# Fitting a nanobody to a bacterial phosphoesterase

The starting design is a 113-residue nanobody that sits against helices and neighboring loops of its target, a phosphoesterase from Gammaproteobacteria. All structures and binding outcomes here are predictions, untested by experiment.

Target sequence, possibly a single domain: MKLMFASDIHGSLPATERVLERFAQSGARWLIILGDVLNHGPRNALPEGYAPGEVAERLNSVAERIVAVRGNCDSEVDQMLLRFPMTAPWQQVLSERYRLFLTHGHLYSPDNLPPLAAGRWRCPGIWPYSYTGRGKTRRNLPL

Starting binder: QVQLQESGGGLVQAGGSLRLSCAASGNSSSFNAMGWYRQAPGKEREFVAAIFGGDYTVYADSVKGRFTISRDNAKNTVYLQMNSLKPEDTAVYYCASLTRDYWGQGTQVTVSS

Numbering runs sequentially along each chain, not by an antibody scheme. All three binding loops (CDRs) take part. In CDR1, Ala33 rests on target Ser61. In CDR2, Phe52 covers target Leu20 and Val62, the Gly53 backbone hydrogen-bonds to target Ser61, Tyr56 lies against target Glu17 and Arg58, and Val58 meets target Glu21.

In CDR3, Leu98 contacts target Phe23, Ala24 and Val62, Thr99 leans on target Arg65, and Asp101 forms salt bridges with target Arg29 and Arg65. From the framework, Tyr37 hydrogen-bonds to the backbone of target Ala24, and Phe47 rests on target Ala24 and Gln25.

Each mutant of the binder is built on, and compared with, the best design so far, called the baseline.

## 1. Replacing Phe52

The model says methionine in place of Phe52 greatly weakens the interface. The original ring covers the hydrophobic target residues Leu20 and Val62, whereas the mutant cannot be placed reliably on the target. A flexible chain may substitute poorly for a flat ring.

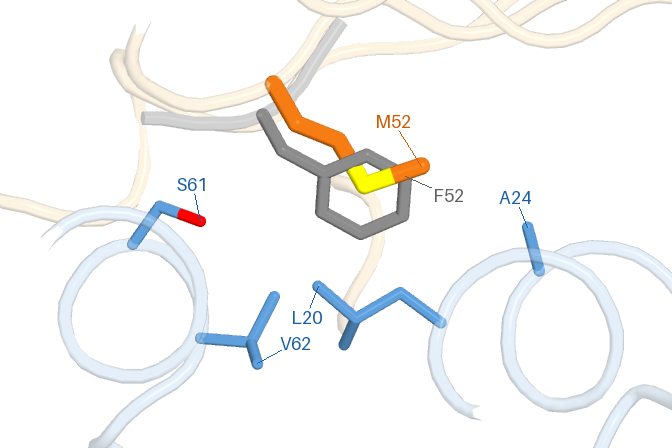
Methionine (orange) in place of Phe52 (gray), with target Leu20, Ala24, Ser61 and Val62 in blue. These views use one predicted model apiece and draw its polar contacts as dashes; the discussion ignores those that don't recur across predictions.

## 2. Replacing Gly54

Arginine in place of Gly54 is predicted to give a better binder. Glycine only grazes target Glu57 and Arg58, while arginine forms salt bridges with target Glu54 and Glu57. Its long, positive side chain probably suits this acidic stretch of helix.

Elsewhere, binder Gly53 loses its hydrogen bond, but CDR3 gains contacts: the Leu98 backbone bonds to target Arg65, Thr99 bonds to the backbone of target Ser61, and Arg100 meets target Glu64. This mutant becomes the baseline.

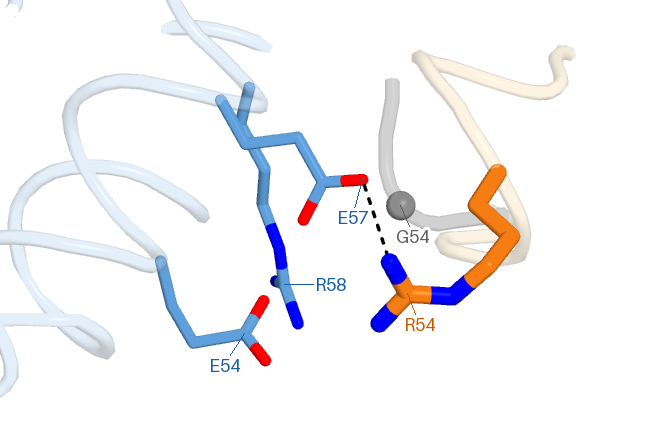
Arginine in place of Gly54, with target Glu54, Glu57 and Arg58.

## 3. Replacing Phe52

By the model's reckoning, threonine in place of Phe52 gives a far weaker binder than the baseline. No trustworthy bound arrangement emerges. Threonine is short and partly polar, so it probably cannot cover target Leu20 and Val62 as the ring does.

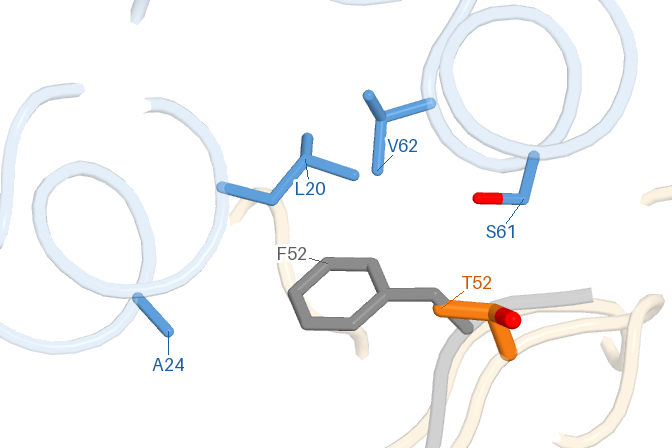
Threonine in place of Phe52, laid onto the baseline's pose, with target Leu20, Ala24, Ser61 and Val62.

## 4. Replacing Phe52

Relative to the baseline, which now carries Arg54, methionine in place of Phe52 makes a much poorer predicted binder. Methionine reaches target Leu20 but loses target Val62. Binder Tyr37, Leu98 and Thr99 also lose hydrogen bonds. New packing by the latter two, and a bond from binder Tyr56 to the backbone of target Glu17, apparently cannot compensate.

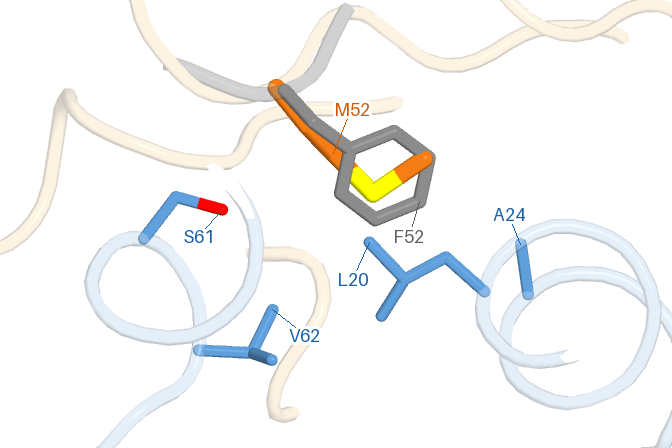
Methionine in place of Phe52, with target Leu20, Ala24, Ser61 and Val62.

## 5. Replacing Asn32 and Tyr56

With tyrosine in place of Asn32 and glutamine in place of Tyr56, predicted affinity falls sharply. In the baseline, Asn32 touches target Ser61, and Tyr56 lies against target Glu17 and Arg58. The mutant's placement is too uncertain to interpret, and neither replacement can be blamed alone.

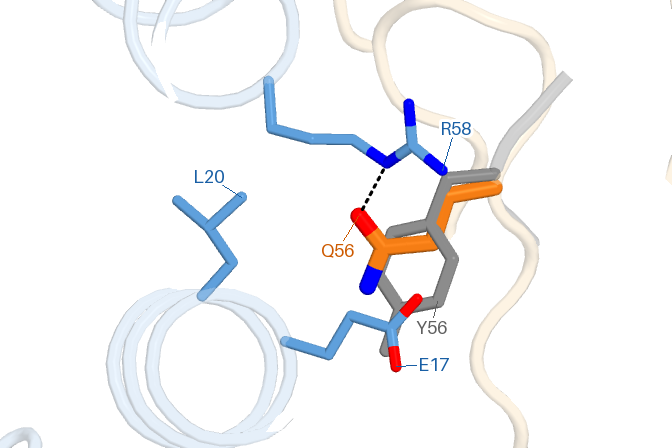
Glutamine in place of Tyr56, with target Glu17, Leu20 and Arg58.

## 6. Replacing Ala33 and Tyr56

The model says isoleucine in place of Ala33, with histidine in place of Tyr56, weakens the interface severely. Isoleucine keeps the contact with target Ser61 and adds target Val62, which binder Phe52 loses. Histidine scarcely reaches target Glu17 and Arg58. The bulkier isoleucine may crowd Phe52, though the two effects cannot be separated.

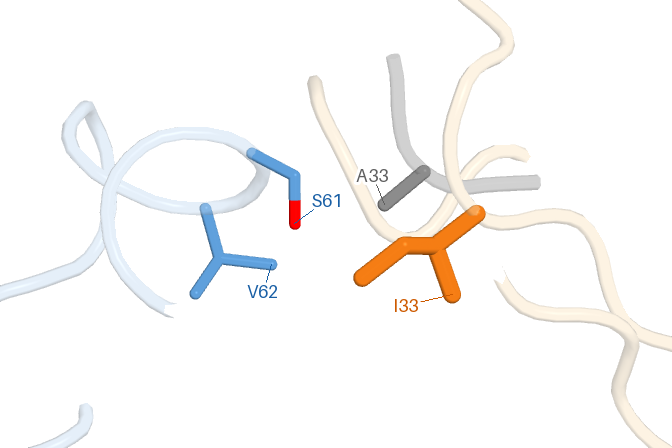
Isoleucine in place of Ala33, with target Ser61 and Val62.

## 7. Replacing Asn32 and Thr99

Tryptophan in place of Asn32, with aspartate in place of Thr99, is expected to give a far worse binder. Tryptophan still touches target Ser61. Aspartate trades threonine's hydrogen bond to the target backbone at Ser61 for one at Glu64, and lies against target Val62 and Glu64. Bringing acidic side chains together may be costly, but so may tryptophan's bulk.

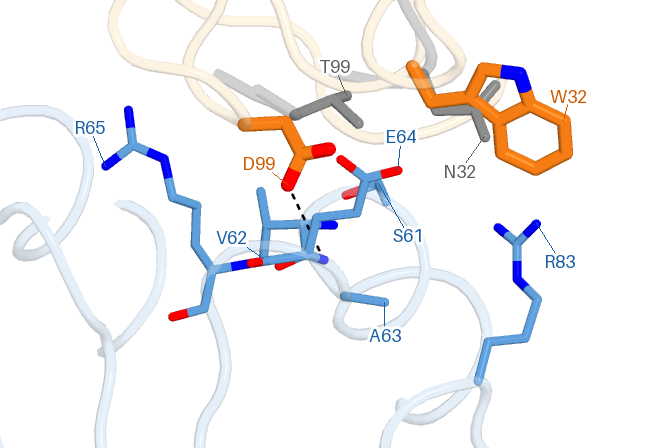
Aspartate in place of Thr99 and tryptophan in place of Asn32, with target Ser61 through Arg65 and Arg83.

## 8. Replacing Tyr56

By the model's reckoning, lysine in place of Tyr56 gives a weaker binder. Lysine keeps tyrosine's contacts and adds a salt bridge to target Glu17, while binder Asp55 gains one to target Arg58. These contacts do not explain the decline: extra salt bridges need not mean a better interface.

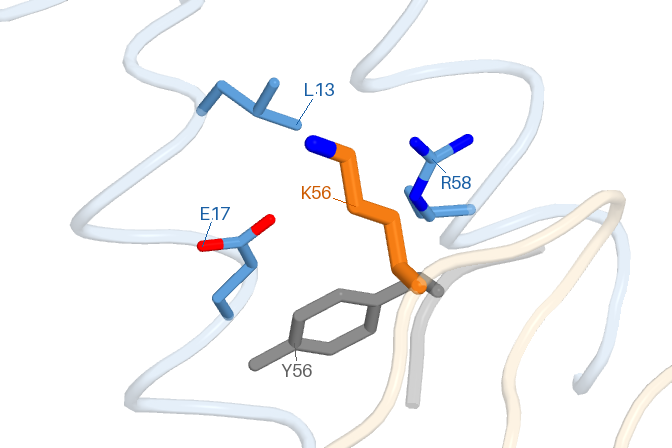
Lysine in place of Tyr56, with target Leu13, Glu17 and Arg58.

## 9. Replacing Phe52 and Gly53

Relative to the baseline, tryptophan in place of Phe52 with lysine in place of Gly53 makes a poorer predicted binder. Tryptophan holds target Leu20 but not Val62, and binder Ala33 leaves target Ser61. Position 53 stays marginal, brushing target Glu57 and Arg58 instead of Ser61. The larger ring may fit less well, although lysine could share responsibility.

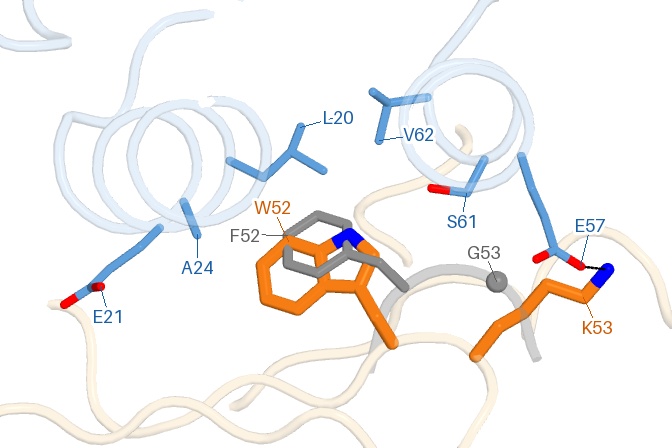
Tryptophan in place of Phe52 and lysine in place of Gly53, with target residues including Leu20, Glu57, Ser61 and Val62.

## 10. Replacing Tyr56

With phenylalanine in place of Tyr56, computed affinity roughly matches the baseline. The ring still lies against target Glu17 and Arg58, suggesting that tyrosine's hydroxyl contributes little. The baseline keeps Tyr56.

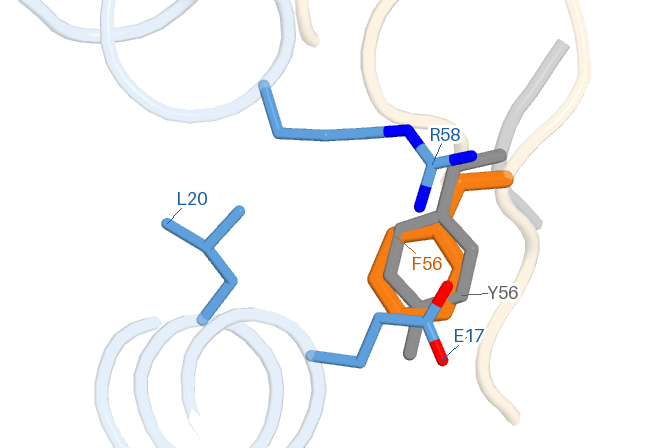
Phenylalanine in place of Tyr56, with target Glu17, Leu20 and Arg58.

## 11. Replacing Tyr56 and Thr99

The model says glycine in place of Tyr56, with alanine in place of Thr99, strengthens the interface. Tyrosine's packing and threonine's hydrogen bond disappear, and both new residues only skim the target. Binder Asp55 gains a salt bridge to target Arg58, while also approaching the like-charged target Glu54.

Glycine may let CDR2 settle differently, but the same bridge appears in mutant 8, so it is not a sufficient explanation. Neither replacement can be credited alone, and both enter the new baseline alongside Arg54.

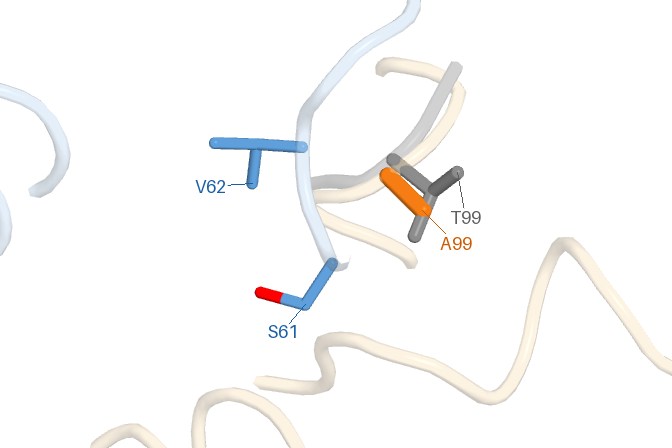
Alanine in place of Thr99, with target Ser61 and Val62.

## 12. Replacing Tyr59 and Asp101

Phenylalanine in place of Tyr59, with tyrosine in place of Asp101, is predicted to give a far worse binder. Position 59 hardly reaches target Glu21 either way. Tyr101 rests on target Arg29 and Arg65 and hydrogen-bonds to the backbone of target Gly27, but aspartate's salt bridges are gone. Losing negative charge beside those arginines is a plausible cause.

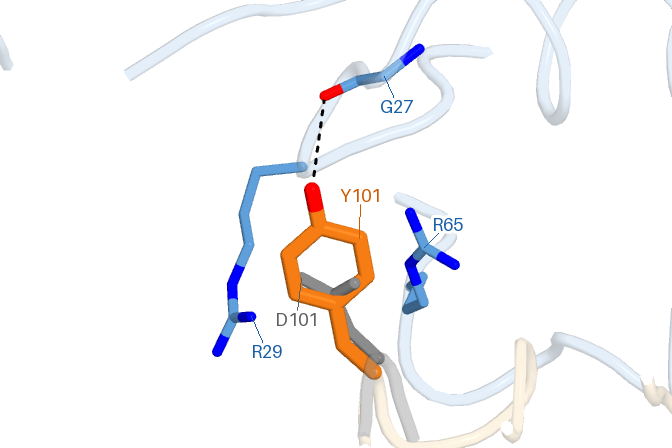
Tyrosine in place of Asp101, with target Gly27, Arg29 and Arg65.

## 13. Replacing Leu98

By the model's reckoning, glutamate in place of Leu98 gives a much weaker binder. Leucine's backbone bonds to target Arg65, whereas the mutant finds no convincing position. Glutamate has the same backbone, so the likelier problem is its charge near the nonpolar target residues Ala24 and Val62.

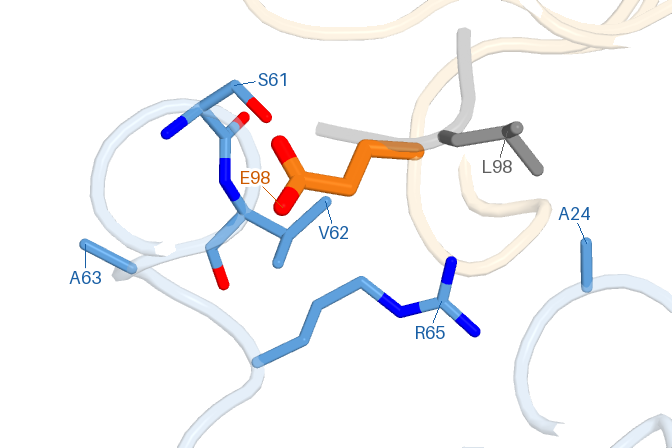
Glutamate in place of Leu98, laid onto the baseline's pose, with target residues including Ala24, Val62 and Arg65.

## 14. Replacing Arg54 and Ala99

With tyrosine in place of Arg54 and glutamine in place of Ala99, predicted affinity drops steeply. Tyrosine lies against target Leu20 and Arg58, giving up the salt bridges to target Glu54 and Glu57. Binder Asp55 loses its bridge too. Glutamine makes more contact than alanine, touching target Arg29 and hydrogen-bonding to target Arg65. The lost charge pairing may dominate, though neither replacement is isolated.

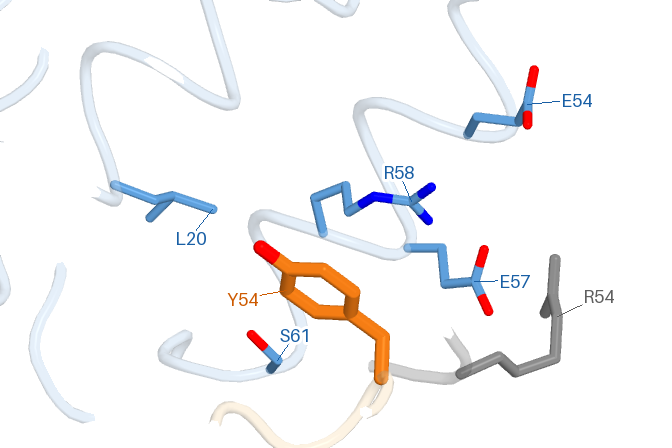
Tyrosine in place of Arg54, with target Leu20, Glu54, Glu57, Arg58 and Ser61.

## 15. Replacing Arg100

Relative to the baseline, alanine in place of Arg100 makes a roughly equivalent predicted binder. The salt bridge to target Glu64 vanishes, and alanine merely brushes target Arg65. That bridge apparently adds little, perhaps because water competes for both charges. The baseline keeps Arg100.

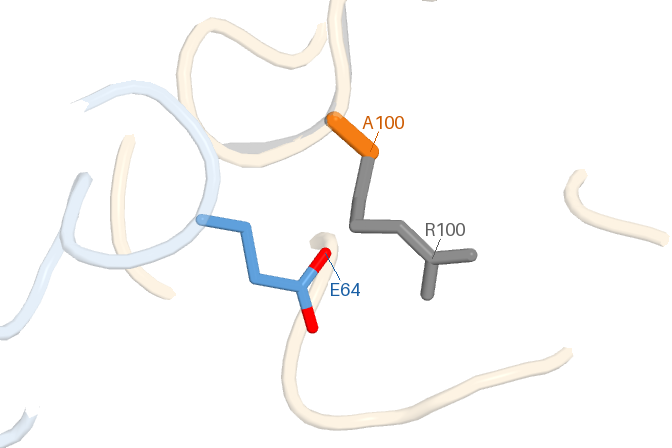
Alanine in place of Arg100, with target Glu64.

## 16. Replacing Tyr59

With phenylalanine in place of Tyr59, computed affinity is about unchanged. Both rings only graze target Glu21, and the baseline keeps Tyr59. This points to the replacement of Asp101 as the source of the loss in mutant 12.

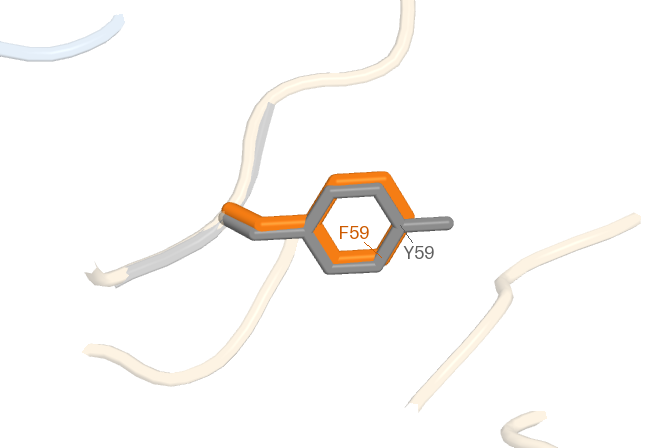
Phenylalanine in place of Tyr59, with no target residue near enough to draw.

## 17. Replacing Phe52 and Arg54

The model says isoleucine in place of Phe52, with tyrosine in place of Arg54, greatly weakens the interface. Isoleucine retains target Leu20 but misses Val62. Tyrosine keeps the packing and backbone hydrogen bond with target Glu57, but cannot form salt bridges. Either loss, or both, could account for the result.

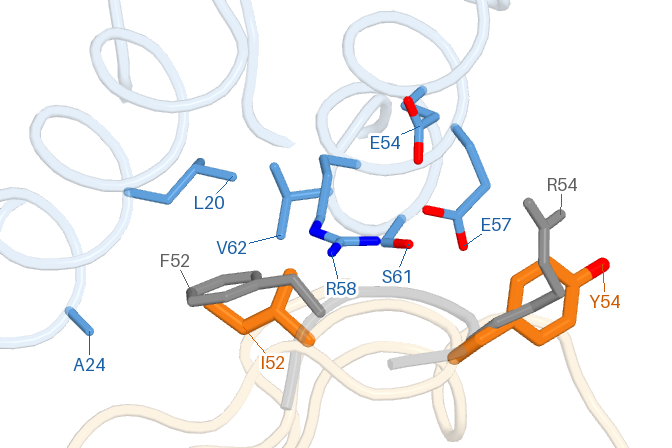
Isoleucine in place of Phe52 and tyrosine in place of Arg54, with target residues including Leu20, Glu54, Glu57 and Val62.

## What the target favors

The best design is mutant 11, with arginine in place of Gly54, glycine in place of Tyr56 and alanine in place of Thr99. Its interface is confidently modelled and predicted to be far better than the starting one.

Final binder: QVQLQESGGGLVQAGGSLRLSCAASGNSSSFNAMGWYRQAPGKEREFVAAIFGRDGTVYADSVKGRFTISRDNAKNTVYLQMNSLKPEDTAVYYCASLARDYWGQGTQVTVSS

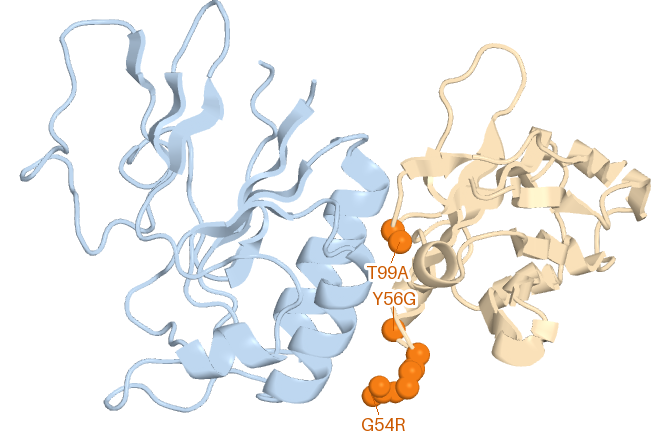
The final complex, with the target pale blue, the binder pale orange and side chains that differ from the start as orange spheres.

The predictions favor a hydrophobic center flanked by complementary charges. At binder position 52 they prefer phenylalanine, the only residue tried there that is seen to reach both target Leu20 and Val62. At 98 they prefer nonpolar leucine to glutamate. Around this center, they favor arginine at 54 for target Glu54 and Glu57, and aspartate at 101 for target Arg29 and Arg65.

Glycine at binder position 56 and alanine at 99 are favored as a pair, while 59 tolerates phenylalanine and 100 tolerates alanine. Binder Tyr37, Phe47, Asp55 and Val58 also make contact, but their preferences are untested. The predictions argue against replacing Phe52, removing the charge at 101, or putting glutamate at 98 or lysine at 56. Tyrosine at 54 and bulkier residues at 32 and 33 also look unfavorable, though that evidence comes only from paired replacements.